Substitutions in an antibody Fv against an ArsR/SmtB family transcription factor

The target is an ArsR/SmtB family transcription factor from Actinomycetes.

Target sequence: MADPTRPKLLTQIHLHPDSRVGELAEACGVTPTAASQALRVLRDQGWVEAHQQGPSVRYRLVDGAVHTVLHLMGQTHDH

Starting Fv, numbered sequentially along each chain: VH: QVQLVQSGAEVKKPGASVKVSCKAFGYTFTSYVIHWVRQAPGQGLEWVGWIDAGNGKTNYAQKFQGRVTMTRDTSISTAYMELSRLRSDDTAVYYCARTMPEHPALDIWGQGTMVTVSS VL: DIQMTQSPSSVSASVGDRVTIACRASESIIYDFNWYQQRPGKAPQLLIYAVDSLESGVPSRFSGSGSGTDFTLTINSLQPEDFATYYCQQSYSDTFTFGGGTKLEIK

Here is the predicted structure of the unmutated complex.
């Protein structure tokens, strides 16, 4: 069904760059599996990228996505 | 095929150093972290540390801090672990291993290098 | 460092049995928890990653579960080739740690 998981993940990654799947899942109130599946879609669509930071795998917004995420945040948060 | 191939067995005396190599095949070496894990005879697995093959950054288990140095040569896709001031309880099989692309689990392991330290 | 306490240290079981191996972490772990199988004389092999995801080629009789500090590996209908030592491992912190291992002996 329509699940706002992807906008939540984008917002969370914007606010906390270089987060791990488990941290993102906890912050967004979803299971790590659901977060991982959504992150795969977001990565395939070019919104986020995965990278290794030391022994962990972490996610950040692709450079061109910041403006769009700020627009999404403005639509959901006046001020 | 993706694999890690390690250098051959070493016999050393106490106080010496050993340098074990781990050559990567079949993947982009600089995109991954290489872990080193050892196993003393009849014992469990003990994490030694990791090296980022791309930027050379390292992190070592507290037990090995000051005695271990991990390096790599990106031109030949090879990681190295050097352990100095060897003692008999360093006798172990030393493995290198690579993380999975999108999860921090060790999906590819080298065959192991036996290092024996005896007087 | 996150300490991993694995139990039992060894178990003897028969072909067809269900075997459960426990692993307890000293701190809460989210998602980055793995199981490895090591057959005698061989390098370890990844068995389960991300708590419950089976590595390619791993039979469905293996399963993982758990959260927080308590994790479990289950082998349903034990087979002769499952004779091995099993290690849990956290990859949640910058310093990976392994459990002490569980040696599975098949009668």
């Amino acid at each position: 069904m329509a699940d706002p998981t992807r906008p939540k993940l984008l917002t969370q990654i914007h606010l906390h760059p270089d987060s791990r799947v488990g941290e993102l899942a906890e912050a967004c109130g979803v299971t790590p599996t659901a977060a991982s599946q959504a992150l795969r879609v977001l990565r395939d669509q070019g919104w986020v990228e995965a990278h290794q930071q030391g022994p962990s795998v972490r996610y950040r917004l692709v450079d061109g996505a910041v403006h769009t995420v700020l627009h999404l945040m403005g639509q959901t948060h006046d001020h | 095929q993706v694999q890690l191939v390690q250098s051959g067995a070493e016999v050393k005396k106490p106080g010496a150093s050993v340098k074990v190599s781990c050559k990567a095949f079949g993947y982009t070496f600089t995109s991954y972290v290489i872990h080193w894990v050892r196993q003393a005879p009849g014992q469990g697995l003990e994490w030694v540390g990791w090296i980022d093959a791309g930027n050379g950054k390292t992190n070592y288990a507290q037990k090995f801090q000051g005695r271990v140095t991990m390096t790599r040569d990106t031109s030949i896709s090879t990681a190295y672990m050097e352990l100095s001031r060897l003692r008999s309880d360093d006798t172990a099989v030393y493995y290198c291993a690579r993380t999975m692309p999108e999860h921090p689990a060790l999906d590819i392991w080298g065959q192991g290098t036996m290092v024996t330290v005896s007087s | 460092d996150i300490q991993m306490t694995q139990s039992p240290s060894s178990v003897s079981a028969s072909v067809g049995d269900r075997v459960t191996i426990a692993c307890r972490a000293s701190e809460s772990i989210i998602y980055d928890f793995n199981w490895y199988q090591q057959r005698p004389g061989k390098a370890p092999q990844l068995l389960i990653y991300a708590v419950d995801s089976l590595e390619s080629g791993v039979p469905s009789r293996f399963s993982g579960s758990g959260s927080g500090t308590d994790f479990t590996l289950t082998i349903n209908s034990l087979q002769p080739e499952d004779f091995a030592t099993y290690y849990c491992q956290q990859s949640y912190s910058d310093t990976f740690t392994f459990g002490g291992g569980t040696k599975l002996e098949i009668k």

All structures and effects on binding described here are computed, and none has been tested by experiment.

Step 1. With the starting design as the baseline, VL Y92D replaces a CDR-L3 tyrosine that rests against target R20 and hydrogen-bonds to it through the backbone. Predicted affinity falls, and the baseline stays. The variant cannot be placed reliably on the target, so it is unclear whether the aspartate pairs with the arginine.

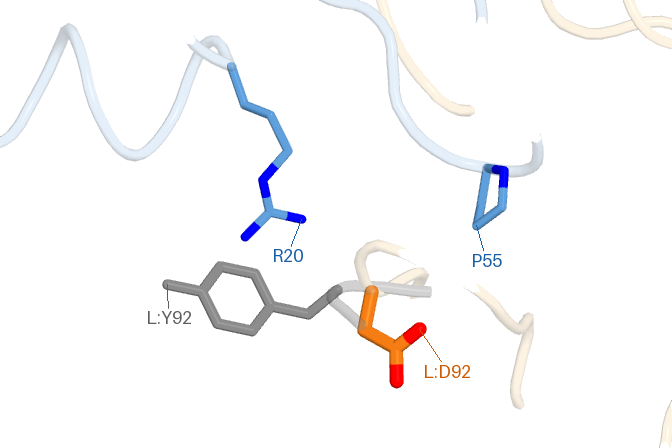
VL Y92D near target R20 and P55, with the old side chain gray, the new one orange and target residues blue. The close-ups each come from a single predicted structure, whose polar contacts are dashed; the text counts only contacts that most of the models share.

Step 2. VL F33L shrinks a CDR-L1 residue that has no stable contact with the target. The substitution is predicted to be deleterious and is dropped. No dependable binding pose emerges, and contacts do not explain the result, though the phenylalanine may support the loop from within.

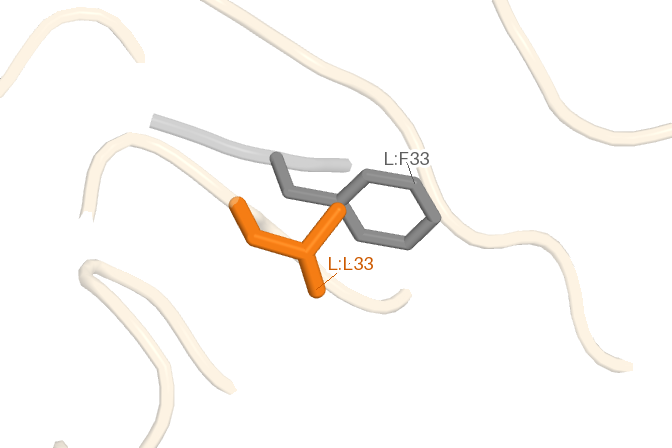
VL F33L, with no target residue near enough to draw.

Step 3. VH H103W in CDR-H3 and VL D32Y in CDR-L1 replace residues that only graze target V57 and R20, respectively. Predicted affinity rises sharply, and both substitutions enter the baseline. The tryptophan lies against target V21, G22 and P32. The tyrosine covers target R20, G22 and E23, hydrogen-bonding to E23 and the G22 backbone. Elsewhere, VL I30 gains target E23, VL Y31 gains E26 and VH P104 gains P55, while the losses include the bond from VH T99 to target Q52 and the packing of VL Y92. Large rings probably suit the surface left open by target G22, which has no side chain, but neither substitution can be credited alone.

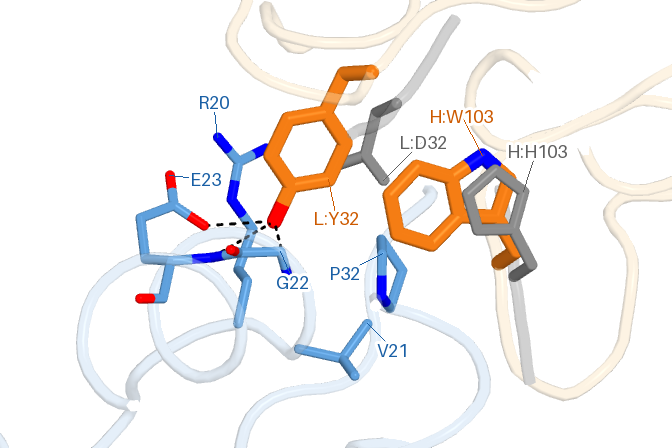
VL D32Y and VH H103W with target R20, V21, G22, E23 and P32, the old binder overlaid on the new pose.

Step 4. VL F96Y adds a hydroxyl to a CDR-L3 ring that sits against target P55. The change is predicted to be neutral, and the baseline keeps phenylalanine. Tyrosine makes the same contact, while VH P104 loses its own with that proline. The hydroxyl apparently adds little to the ring.

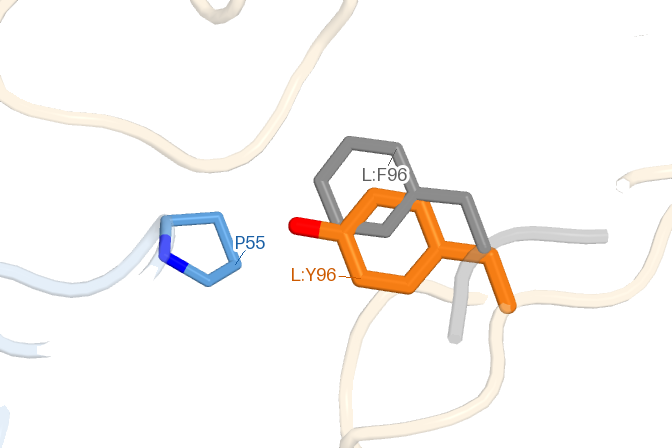
VL F96Y beside target P55.

Step 5. VL S53I puts a branched hydrophobic side chain in CDR-L2, where serine just brushes target T33. It is predicted to be severely damaging and is set aside. The modeled complex is too uncertain to show why, although this spot may need a small or polar residue.

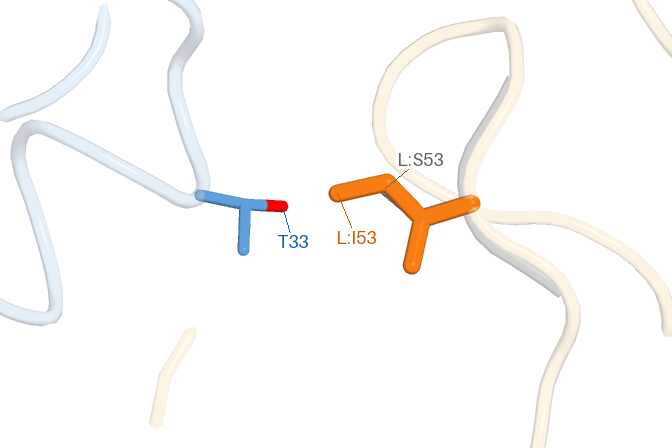
VL S53I near target T33, the variant overlaid on the earlier design's pose.

Step 6. VL S53I and VL Y92D together replace the serine near target T33 and the tyrosine whose backbone bonds to target R20. Predicted affinity falls steeply, and neither is kept. There is no reliable pose to inspect, but step 5 suggests that the isoleucine could account for a loss this large.

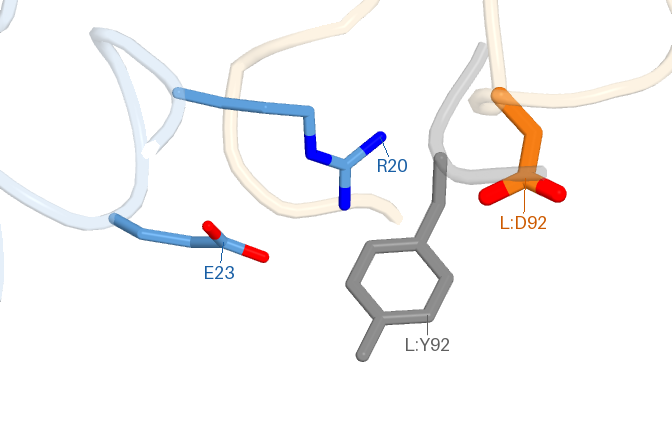
VL Y92D, one of the paired substitutions, with target R20 and E23.

Step 7. VL Y92D now comes alone, on a baseline where the tyrosine offers only its backbone hydrogen bond to target R20. The substitution is predicted to be deleterious, so tyrosine stays. Aspartate keeps that bond and adds a salt bridge to R20, but VL Y32 loses its packing and hydrogen bond with target E23. The new charge may cost more, through shedding water or approaching that glutamate, than the salt bridge returns.

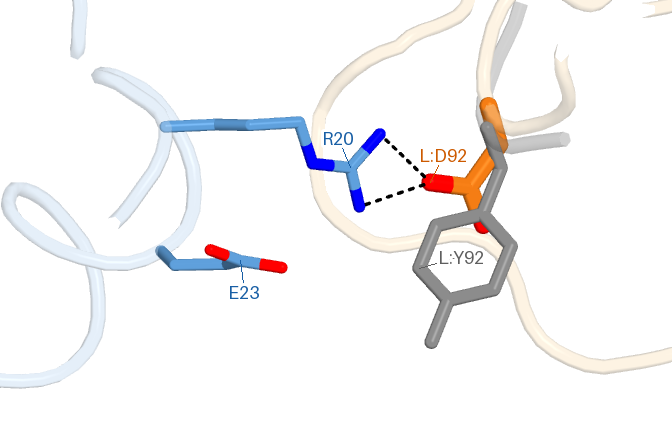
VL Y92D with target R20 and E23.

Step 8. VL Y92D and VL F96Y jointly alter the CDR-L3 residues that meet target R20 and P55. Predicted affinity falls, leaving the baseline unchanged. The salt bridge forms and the proline contact persists, but VL Y32 again lets go of target E23, and VH W103 loses target G22. Steps 4 and 7 point to the aspartate as the likelier cause.

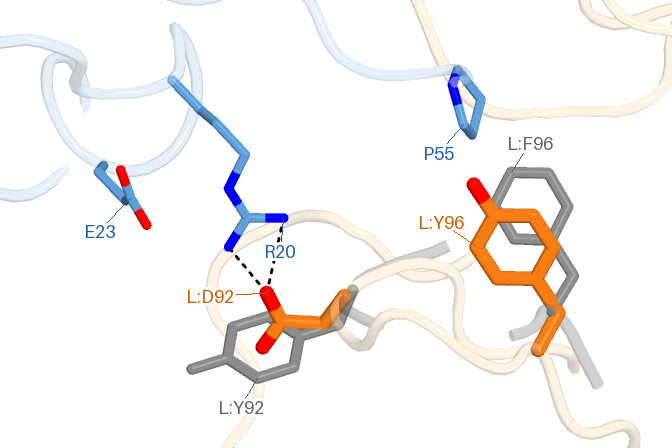
VL Y92D and VL F96Y with target R20, E23 and P55.

Step 9. VH T99E and VH E102A move a negative charge along CDR-H3. The threonine hardly reaches target P55, while the original glutamate forms a salt bridge with target R40. The pair is predicted to be highly damaging and is discarded. No trustworthy pose results. Alanine cannot make the salt bridge, which plausibly matters, but the new glutamate may also be poorly accommodated.

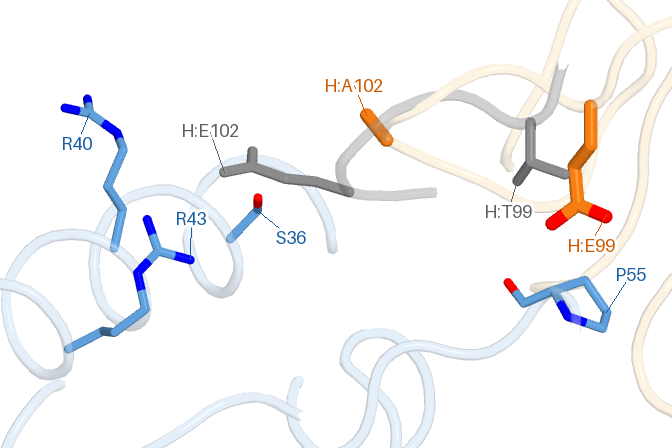
VH T99E and VH E102A with target S36, R40, R43 and P55.

Step 10. VH D52Y replaces a CDR-H2 aspartate that makes no lasting target contact. It is predicted to be beneficial and joins the baseline. The tyrosine lies against target Q52 and VL D94 regains contact with target P55, although VL Y32 loses its hold on target E23. The larger side chain probably spans a gap that aspartate leaves open.

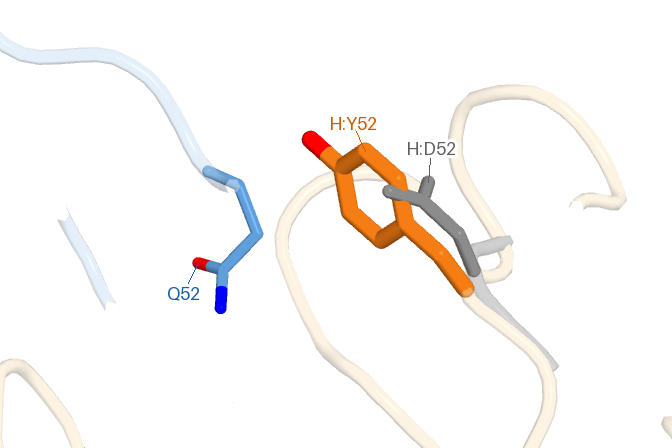
VH D52Y beside target Q52.

Step 11. VL Y92D is applied to this baseline, in which the tyrosine again both leans on target R20 and bonds to it through the backbone. Predicted affinity falls, and tyrosine is retained. Aspartate keeps the backbone bond and forms the salt bridge with no losses elsewhere, so the disturbance of VL Y32 in steps 7 and 8 cannot be the whole explanation. The position seems to prefer an uncharged ring to a short acid, even beside an arginine.

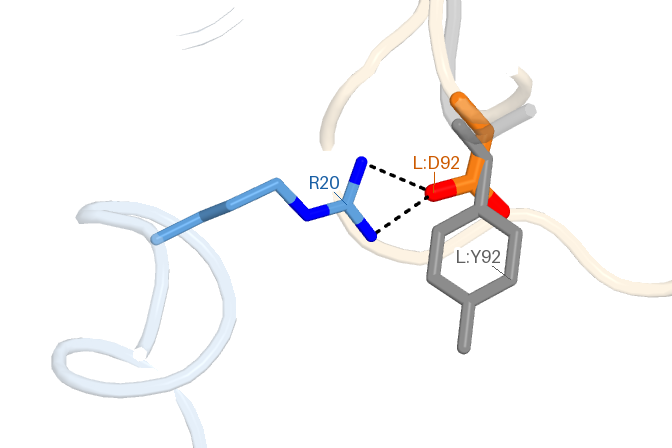
VL Y92D beside target R20.

Step 12. VL S53I again replaces the serine that lightly touches target T33, now with VH Y52 present. The effect is predicted to be strongly deleterious, and serine stays. Isoleucine settles against T33, but VH W103 and VL A50 both lose target P32. Extra bulk here may push the neighboring surfaces apart.

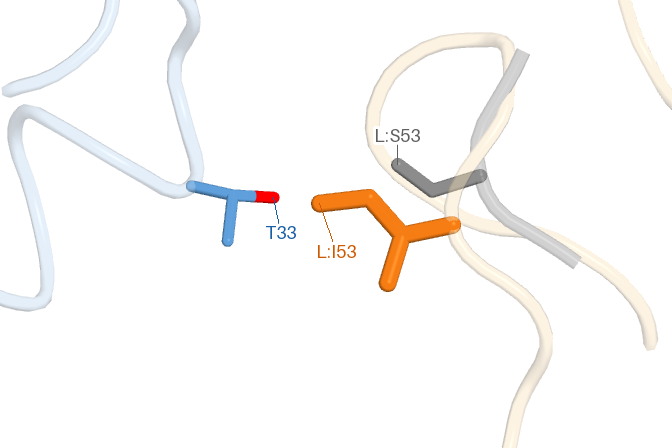
VL S53I beside target T33.

Step 13. VH T99Q lengthens the CDR-H3 residue that skims target P55, and VL V51A trims a CDR-L2 residue with no consistent target contact. Together they are predicted to be damaging, and neither is carried forward. Glutamine rests on P55 and hydrogen-bonds to its backbone, while alanine stays out of contact. VL I30 gains target G22, but VL Y31 loses it, VH P104 loses target P55, and VH E102 loses a hydrogen bond to target S36. Either crowding by the glutamine or lost support from the valine could be responsible.

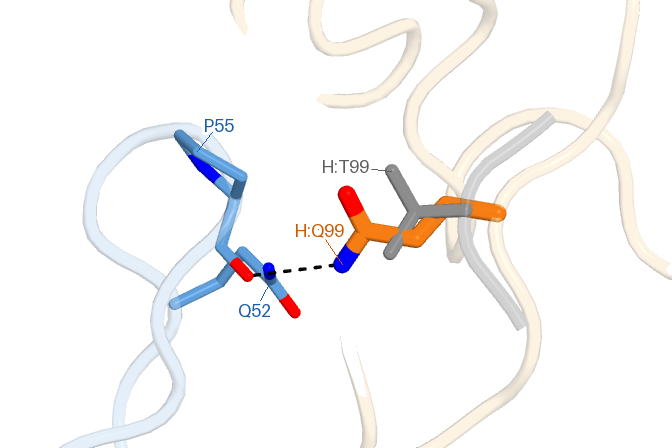
VH T99Q with target Q52 and P55.

Step 14. VL Y31R replaces a CDR-L1 ring that spreads across target G22, A25, E26 and P32. Predicted affinity falls sharply, and the baseline holds. Arginine keeps only the proline contact and forms no salt bridge with E26. VL Y32 recovers target E23, but VH E102 loses its links to target S36 and R43. This patch appears to need a broad ring more than an opposite charge.

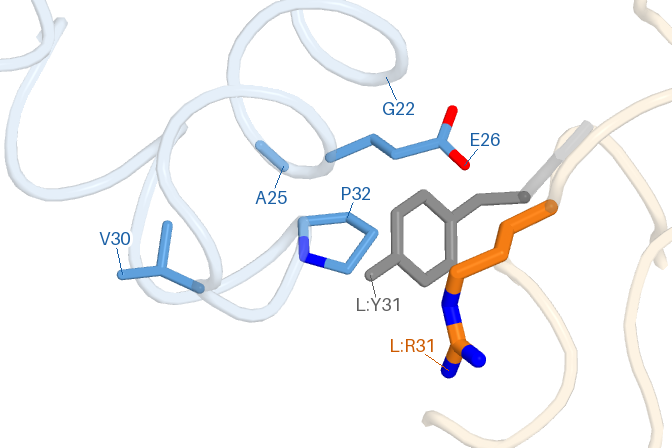
VL Y31R with target G22, A25, E26, V30 and P32.

Step 15. VL I30H and VL Y32E both alter CDR-L1. The isoleucine touches target E23 and E26, while the tyrosine covers target R20 and G22 and bonds to the G22 backbone. The combination is predicted to be severely deleterious and is not adopted. Its pose is uncertain and the two effects cannot be separated, but lost packing against the target helix is a plausible cause.

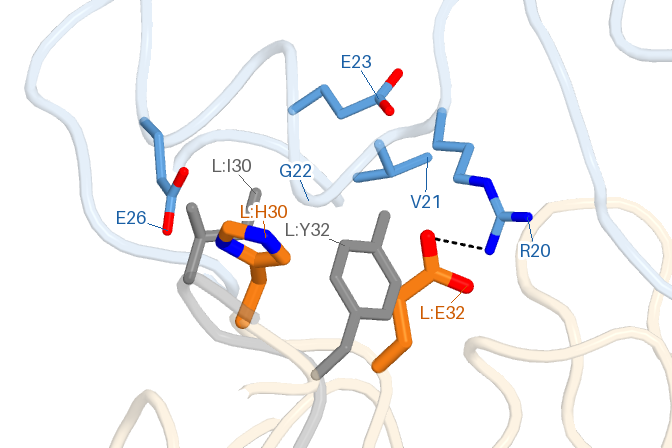
VL I30H and VL Y32E with target R20, V21, G22, E23 and E26.

The best design overall is the baseline from step 10, carrying VH D52Y, VH H103W and VL D32Y. Its predicted binding is far better than that of the start, and its interface is modeled with moderate confidence.

Final Fv: VH: QVQLVQSGAEVKKPGASVKVSCKAFGYTFTSYVIHWVRQAPGQGLEWVGWIYAGNGKTNYAQKFQGRVTMTRDTSISTAYMELSRLRSDDTAVYYCARTMPEWPALDIWGQGTMVTVSS VL: DIQMTQSPSSVSASVGDRVTIACRASESIIYYFNWYQQRPGKAPQLLIYAVDSLESGVPSRFSGSGSGTDFTLTINSLQPEDFATYYCQQSYSDTFTFGGGTKLEIK

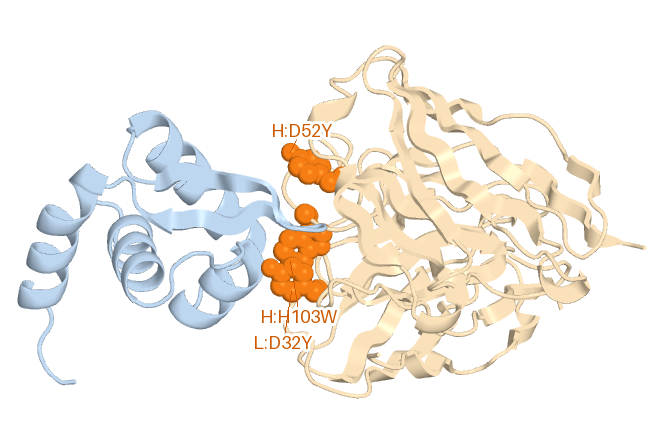
The whole final complex, with the target pale blue, the binder pale orange and the side chains that differ from the start as orange spheres.

For this target, the predictions favor aromatic side chains over the surface formed by its residues R20 to E26 and P32. VH W103, VL Y31, VL Y32 and VL Y92 supply them, with hydrophobic VL I30 alongside. Rings also suit a second patch, where VH Y52 meets target Q52 and both VH W50 and VL F96 meet target P55; tyrosine is tolerated at VL 96. An acidic side chain appears to belong at VH 102, facing target S36, R40 and R43, although that position is never changed alone.

The predictions disfavor aspartate at VL 92, arginine at VL 31, isoleucine in place of the small serine at VL 53, and leucine at VL 33, even though that last position makes no stable target contact. They also disfavor the paired changes at VH 99 and 102, at VH 99 and VL 51, and at VL 30 and 32. A new salt bridge or hydrogen bond is not enough to raise predicted affinity here: the gains come from placing large rings where the binder previously made little or no contact.